Target sequence, a STAS domain-containing protein from Pseudonocardiaceae: MTAGIVAITGPDSEGELRELAAWLRGEDELRGRVQLFDAVVVGVTSNSAGVFCRSLIAWLRRCREGRVSLKVKRSGAAEELELDCGPASDAEQVLGAVRGFLDKA

Starting binder sequence, a nanobody (VHH): QVQLVESGGGLVQAGGSLRLSCAASRRTDDFLVIAWFRQAPGKEREFVAKIGTLFDRTTYGDSVKGRFTISRDKGKNTVYLQMDSLKPEDTAVYYCAAIEIDYENIDGEQEYYWGQGTQVTVSS

In silico complex, binder last:
């Protein structure tokens, strides 16, 4: 399984990023894998990406009405995946993109 | 191994400018944060500036805001510190430091890689 990170930011970010980090840290599968820098950074694998994507979309629907930017990086690769997500985003479509990127050979 | 090499230090008169460079042995995108610190004799190491590589967000210490600018050149694996309006109080050894992305342990204790330092001396 390929290890990766997802970095999350938005246009008005500092207090909301702290709240997002706390929200994601509430997920058992993400415990110990969430760090706050100038963005929220989450360590993911193909196995944990599902919990991350669903939790992110739930947070957006409950706590934030704007969109966030995601950047996905995987270990050993120079290429990056960039996405935008909002409250109306389909968690399974976002997951498909993230998982597909992490699983590239 | 990660290596960071600073250059561009020297002697300059107050009000002058210097540009420091930090050449990394790997792509700057392989790091989470690249930063400048400084240390004057007998004082604690002081944060100067940092750039987060994920979204290129910059942060500055209060004593240098408005005078110093951090930037990077992704194609040259290099981070810069442009220092303008220099004061004698800016005299210090300037260190480049970076945190590597640890994909398996993102919220673990992060180790800085440190450069050797470059001396900046600002005369009155």
């Amino acid at each position: 399984m390929t290890a990766g990170i997802v970095a999350i930011t938005g246009p008005d970010s500092e207090g909301e990023l702290r709240e997002l980090a706390a929200w994601l840290r509430g997920e058992d599968e993400l415990r110990g894998r969430v760090q706050l820098f100038d963005a929220v950074v989450v360590g993911v694998t193909s196995n944990s990406a599902g919990v991350f994507c669903r939790s992110l979309i739930a947070w957006l629907r409950r706590c934030r009405e704007g969109r966030v930017s995601l950047k996905v990086k995987r270990s050993g690769a120079a290429e990056e995946l960039e996405l935008d997500c909002g409250p109306a985003s389909d968690a399974e479509q976002v997951l498909g993109a993230v998982r597909g990127f992490l699983d590239k050979a | 191994q990660v290596q960071l090499v600073e250059s561009g230090g020297g002697l300059v008169q107050a009000g002058g400018s210097l540009r420091l460079s930090c050449a990394a042995s790997r792509r700057t995108d392989d790091f989470l944060v690249i930063a400048w610190f400084r240390q004057a004799p007998g004082k604690e190491r002081e944060f100067v500036a940092k750039i987060g590589t994920l979204f290129d967000r910059t942060t500055y210490g209060d004593s240098v805001k408005g005078r110093f600018t951090i930037s990077r050149d992704k194609g040259k694996n290099t981070v810069y510190l442009q220092m303008d309006s220099l004061k004698p109080e800016d005299t210090a050894v300037y260190y480049c430091a970076a945190i590597e992305i640890d994909y398996e342990n993102i919220d673990g204790e992060q180790e800085y890689y440190w450069g050797q330092g470059t001396q900046v001396t600002v005369s009155s």

All structures and outcomes here are computed predictions, not measurements, and real binding may differ. Residues are numbered sequentially along each chain, not by an antibody scheme.

The site combines nonpolar target residues (I5, A7, F37, V41) with charged ones (R33, D38, K71, K73, E80), and all three binder CDR loops reach it. Each mutant is made from the best design so far, and its swaps are carried forward only where stated.

## Mutant 1: L54Q and D107Q

Problem: Binder L54 (CDR2) touches target A7 and K73, and its backbone hydrogen-bonds to K71. Binder D107 (CDR3) touches target G32 and V34. Does L54Q with D107Q improve binding, or is it a liability?

Solution: It's a predicted liability. Q54 loses target K73, while Q107 trades its packing for a backbone hydrogen bond to target Q35. Lost packing at either position may be responsible.

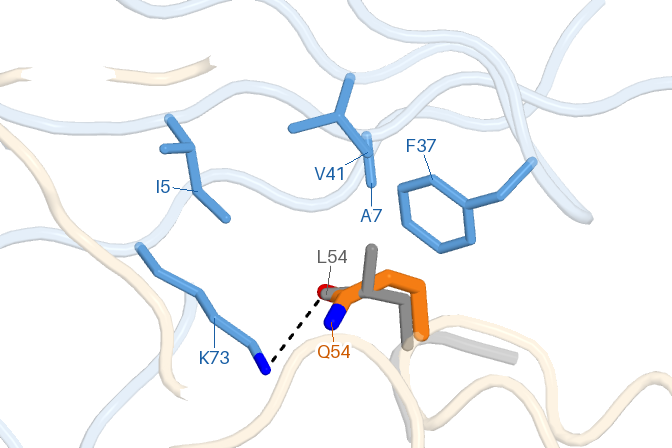
L54Q, with the old side chain gray, the new one orange, and target residues including A7 and K73 blue. Throughout, dashed lines are the polar contacts of just the one model drawn; the text follows the consensus of the predictions, so the two can differ.

## Mutant 2: L32W

Problem: Binder L32 (CDR1) rests against target F37. Does L32W weaken the interaction?

Solution: Yes, the modelled interaction weakens. W32 adds target I5 and V41, but binder F55 loses target K71 and binder R57 loses its hydrogen bond to target T9. The bulky ring probably unsettles CDR2.

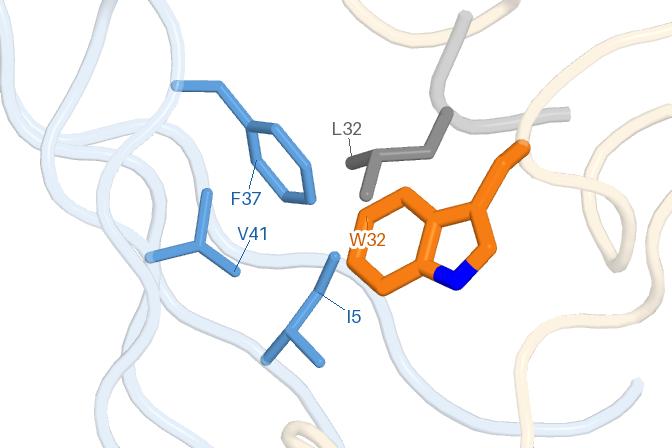
L32W with target I5, F37 and V41.

## Mutant 3: L54V and Y103M

Problem: Binder L54 touches target A7 and K73; binder Y103 (CDR3) lies across target A3 to I5 and K73 to S75. Evaluate L54V with Y103M: better binder, worse binder, or equivalent?

Solution: A far worse binder, by prediction. No reliable placement emerges, so contacts cannot explain the result.

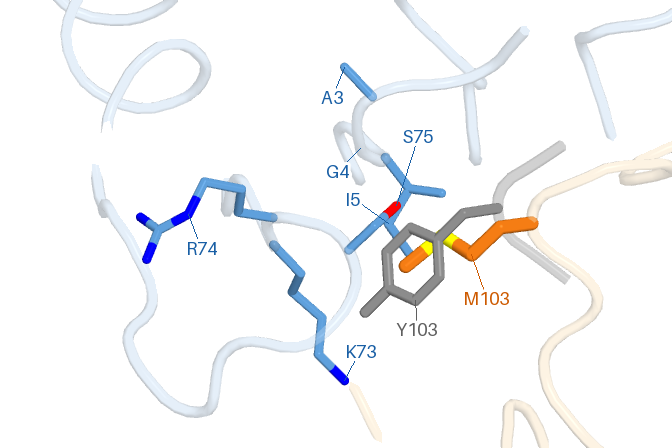
Y103M with target A3 to I5 and K73 to S75.

## Mutant 4: L54Y and R57Y

Problem: In CDR2, binder L54 touches target A7 and K73, while binder R57 hydrogen-bonds to target T9 and the D38 backbone. How do L54Y and R57Y affect recognition?

Solution: Predicted recognition suffers greatly, and the binder's position becomes uncertain. Two added rings might crowd the loop, but their effects cannot be separated.

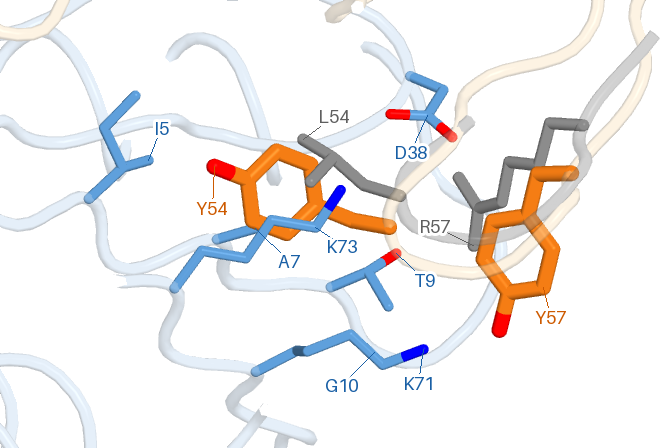
L54Y and R57Y with target A7, T9, D38 and K73.

## Mutant 5: Y103V

Problem: Binder Y103 bridges the target segments around I5 and R74. Following Y103V, how does the binder compare with the best design so far?

Solution: It is expected to bind far worse. V103 touches target G4 and G43 and makes a backbone hydrogen bond to R33, abandoning K73 to S75. Valine seems too short to replace the bridging ring.

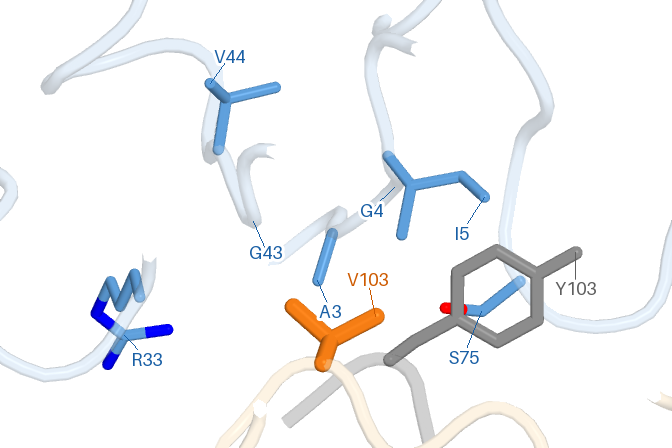
Y103V with target G4, I5, R33 and G43.

## Mutant 6: D29S

Problem: Binder D29 (CDR1) hydrogen-bonds through its backbone to target K73 and sits near the similarly charged E80. Would D29S be a gain or a loss for binding?

Solution: Neither one, in the prediction. Serine keeps the backbone bond and removes the negative charge, suggesting that any repulsion costs little.

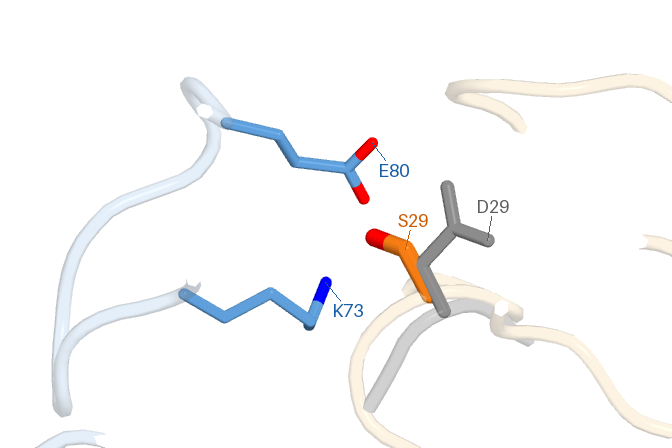
D29S with target K73 and E80.

## Mutant 7: L54R and Y103Q

Problem: Binder L54 and Y103 both lean on target K73. Does L54R with Y103Q improve binding, or is it a liability?

Solution: It's a large predicted liability, and the binder shifts. R54 brings positive charge near target K73, and Q103 offers only a hydrogen bond to target S75. Repulsion and lost ring packing may both contribute.

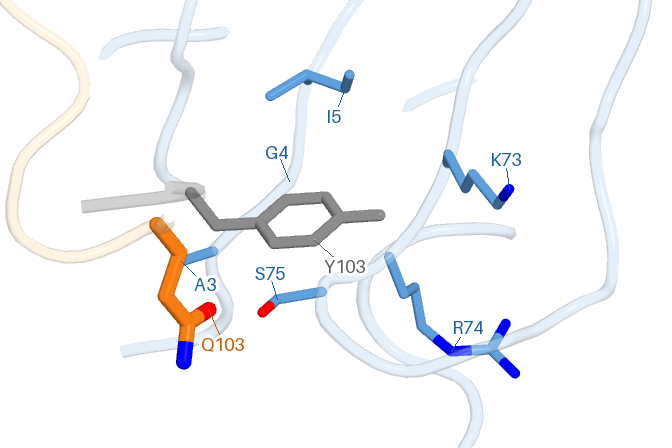
Y103Q with target I5, K73 and S75.

## Mutant 8: F55H and I106Y

Problem: Binder F55 (CDR2) covers target A7, I8, T9, A39 and K71; binder I106 (CDR3) meets target I5, R33 and V41. Do F55H and I106Y weaken the interaction?

Solution: Yes, the computed interaction weakens sharply. H55 keeps only target T9, hydrogen-bonding to it as binder R57 lets go. Y106 exchanges target I5 for Q35 and G43. Losing phenylalanine's broad nonpolar contact is a plausible cause, though neither swap is isolated.

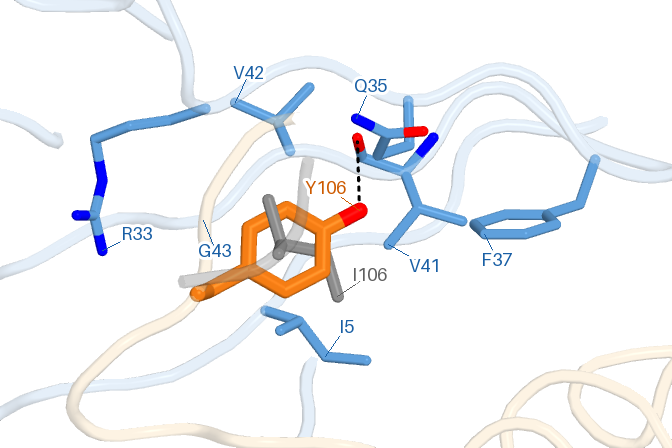
I106Y with target R33, Q35, V41 and G43.

## Mutant 9: L54M

Problem: Binder L54 sits against target A7 and K73. Is the L54M mutant better, worse, or equivalent?

Solution: About equivalent, as modelled. M54 keeps leucine's contacts and adds target I5. One flexible nonpolar chain apparently stands in for another.

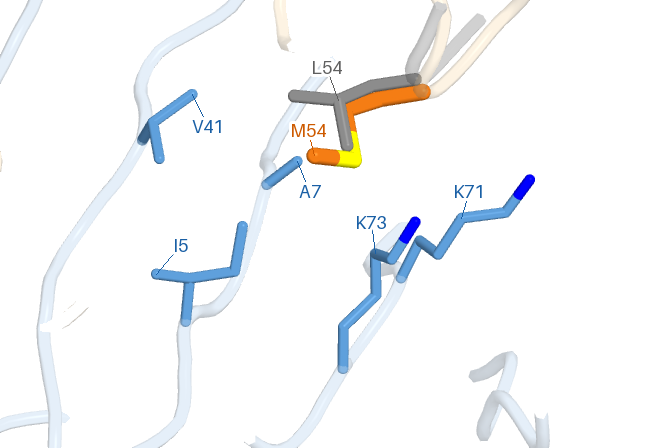
L54M with target I5, A7 and K73.

## Mutant 10: I101Y and Y103F

Problem: In CDR3, binder I101 and Y103 share target I5 and K73. What do I101Y and Y103F do to recognition?

Solution: Predicted recognition suffers badly, leaving no dependable structure to inspect. Added bulk at 101, the missing hydroxyl at 103, or both could matter.

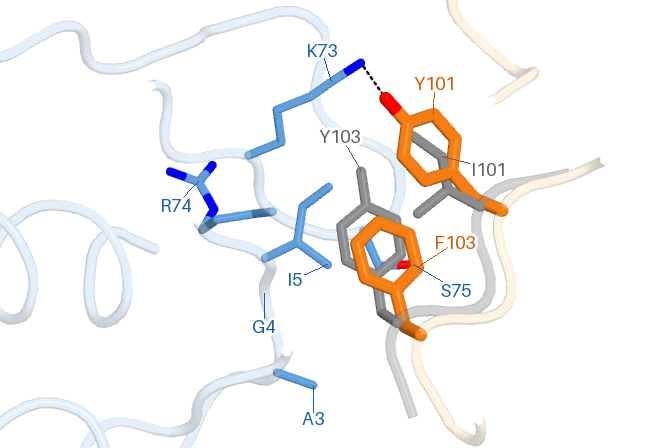
I101Y and Y103F with target I5, K73 and S75.

## Mutant 11: L32A

Problem: Binder L32 touches target F37. Following L32A, how does binding compare with the best design so far?

Solution: It is predicted to be better, and L32A is carried forward. A32 still touches target F37, while binder I106 gains target V34 and Q35 and binder I101 loses target K73. Taken with L32W, this suggests that less bulk here lets the loops settle more comfortably.

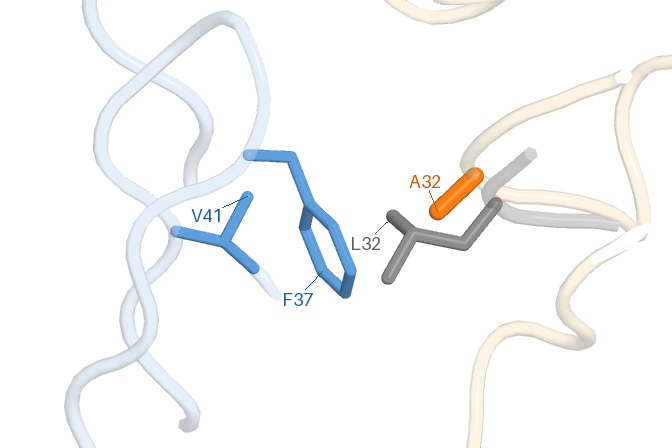
L32A with target F37 and V41.

## Mutant 12: D107F

Problem: Binder D107 now touches only target G32. Would D107F be a gain or a loss?

Solution: A predicted loss. F107 spreads over target I5, R33 to Q35 and V41 to G43, but binder I101 and I106 both lose target I5. The ring seems to win its contacts by displacing its neighbours.

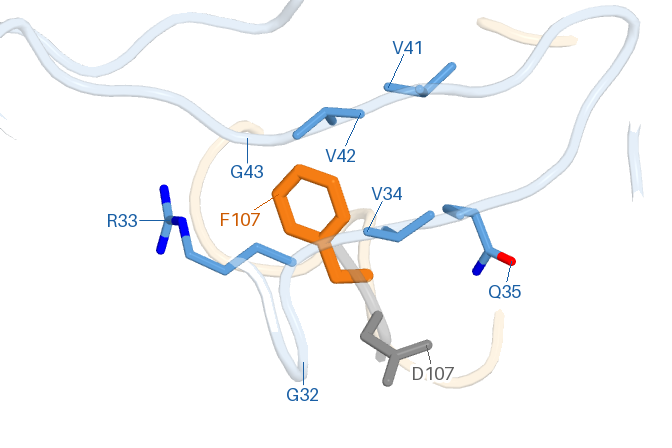
D107F with target G32 to Q35 and V41 to G43.

## Mutant 13: R27Y

Problem: Binder R27 (CDR1) hydrogen-bonds to the target A77 backbone and touches A78. Does R27Y improve binding, or is it a liability?

Solution: It's a liability in the model. Y27 finds no lasting contact, and binder I106 slips off target I5 and V41. Arginine's long, flexible hydrogen-bond donor probably suits this target loop better.

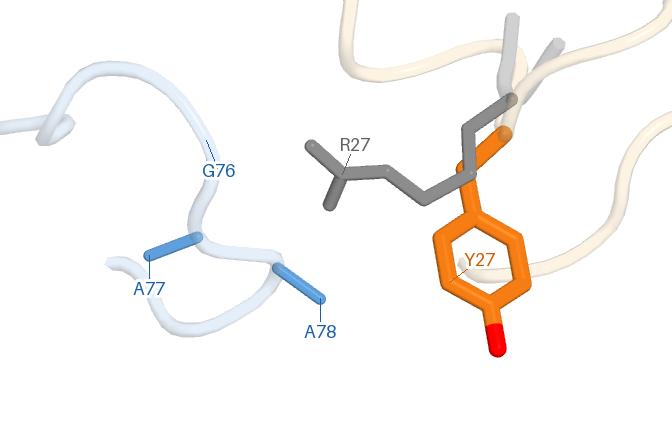
R27Y with target G76, A77 and A78.

## Mutant 14: I101F

Problem: Binder I101 rests on target I5. Does I101F weaken the interaction?

Solution: Yes, it is expected to. F101 adds target F37, while binder F55 loses target I8 and S69. CDR2 gains backbone bonds to target D38, so the contacts are ambiguous, but a ring at 101 may disturb the fit.

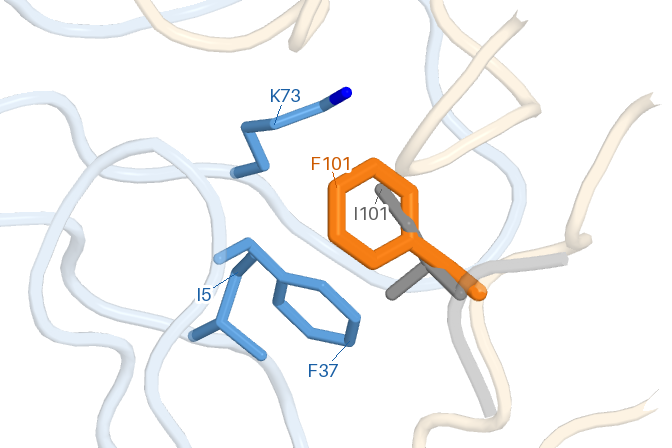
I101F with target I5, F37 and K73.

## Mutant 15: Q110N

Problem: Binder Q110 (CDR3) touches target F37. Evaluate Q110N: better, worse, or equivalent?

Solution: Roughly equivalent, by prediction. N110 keeps target F37 and hydrogen-bonds to Q35, perhaps merely replacing a bond to water.

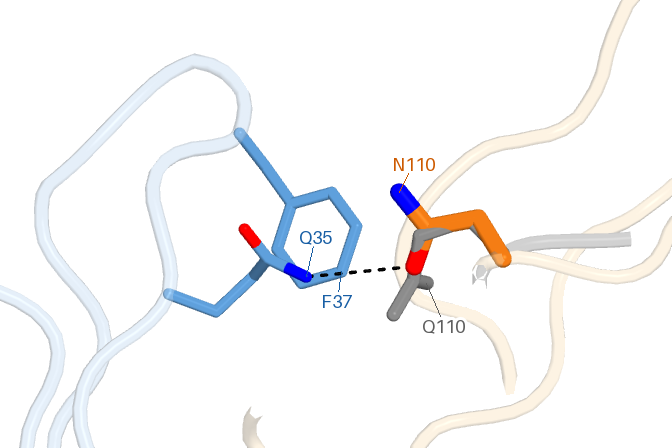
Q110N with target Q35 and F37.

## Mutant 16: R27I and Y103R

Problem: Binder R27 holds target A77 and A78; binder Y103 covers target G4, I5, R74 and S75. How do R27I and Y103R affect recognition?

Solution: Computed recognition suffers severely. I27 makes no stable contact, and R103 keeps only target I5 and S75. Both losses probably count, since single swaps at each position also hurt.

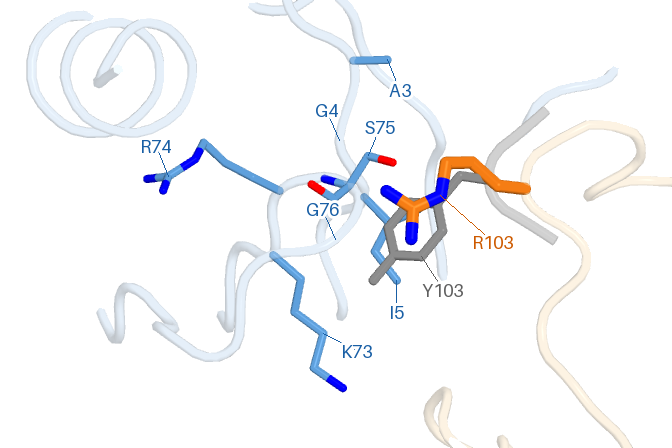
Y103R with target G4, I5, R74 and S75.

## Mutant 17: L54F and R57K

Problem: Binder L54 now touches target A7 and bonds through its backbone to K71; binder R57 engages target T9 and D38. Following L54F and R57K, how does the binder compare with the best design so far?

Solution: It is predicted to bind better, and both swaps are carried forward. F54 adds target I5, F37, D38, V41 and K73. K57 keeps arginine's contacts, and the backbones of binder residues 55 to 57 gain hydrogen bonds to target D38. The ring plausibly fills the nonpolar patch as CDR2 seats more closely, though neither swap earns the credit alone.

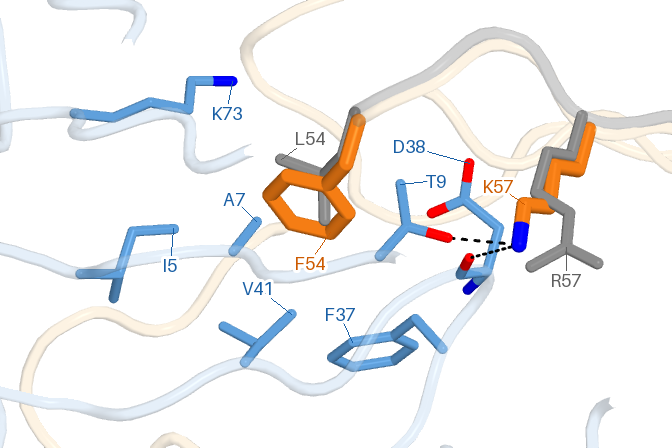
L54F and R57K with target I5, T9, F37, D38 and V41.

## Mutant 18: F54K and F55P

Problem: Binder F54 covers the target patch around I5 and V41; binder F55 spans target A7 to T9, A39, S69 and K71. Would F54K with F55P be a gain or a loss?

Solution: A large predicted loss, with no trustworthy placement. Likely reasons are that both rings disappear, lysine brings charge to a nonpolar patch, and proline cannot donate a backbone hydrogen bond.

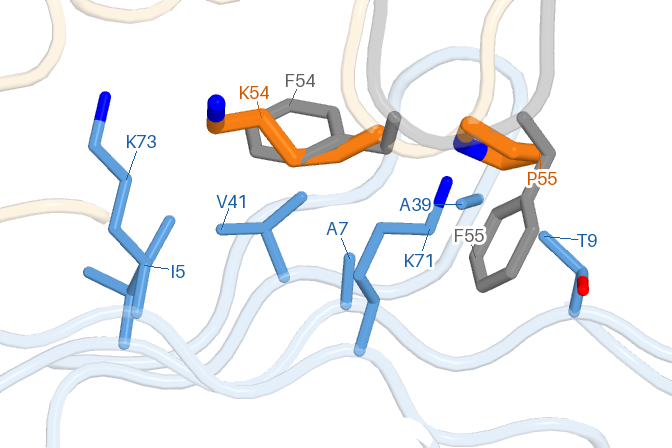
F54K and F55P with target I5, A7, T9 and K71.

## What this target wants

The best design overall carries L32A, L54F and R57K: QVQLVESGGGLVQAGGSLRLSCAASRRTDDFAVIAWFRQAPGKEREFVAKIGTFFDKTTYGDSVKGRFTISRDKGKNTVYLQMDSLKPEDTAVYYCAAIEIDYENIDGEQEYYWGQGTQVTVSS

It is predicted to bind far better than the start, with a confidently modelled interface.

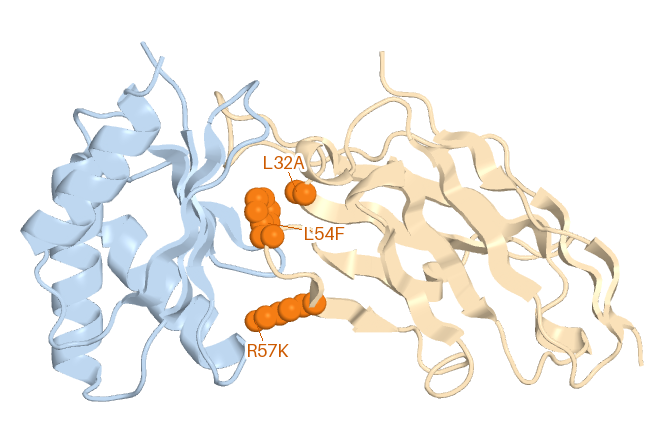
The final complex, with the target pale blue, the binder pale orange and the changed side chains as orange spheres.

The predictions favor three binder rings: F54 on the patch around target I5, A7, F37 and V41, F55 along target A7 to T9, and Y103 between target I5 and K73 to S75. Every mutant replacing Y103 fares far worse, although only Y103V isolates that position. The evidence for both phenylalanines comes from paired swaps.

Around this core, they favor a small binder residue at 32, isoleucine at 101, arginine at 27 reaching the target A77 backbone, and lysine or arginine at 57 bonding to target T9 and D38.

They disfavor rings at binder positions 32, 101 and 107 and, on paired evidence only, polar or charged residues at 54. Extra contacts alone are a poor guide, because a larger side chain can touch more of the target while loosening its neighbours' fit.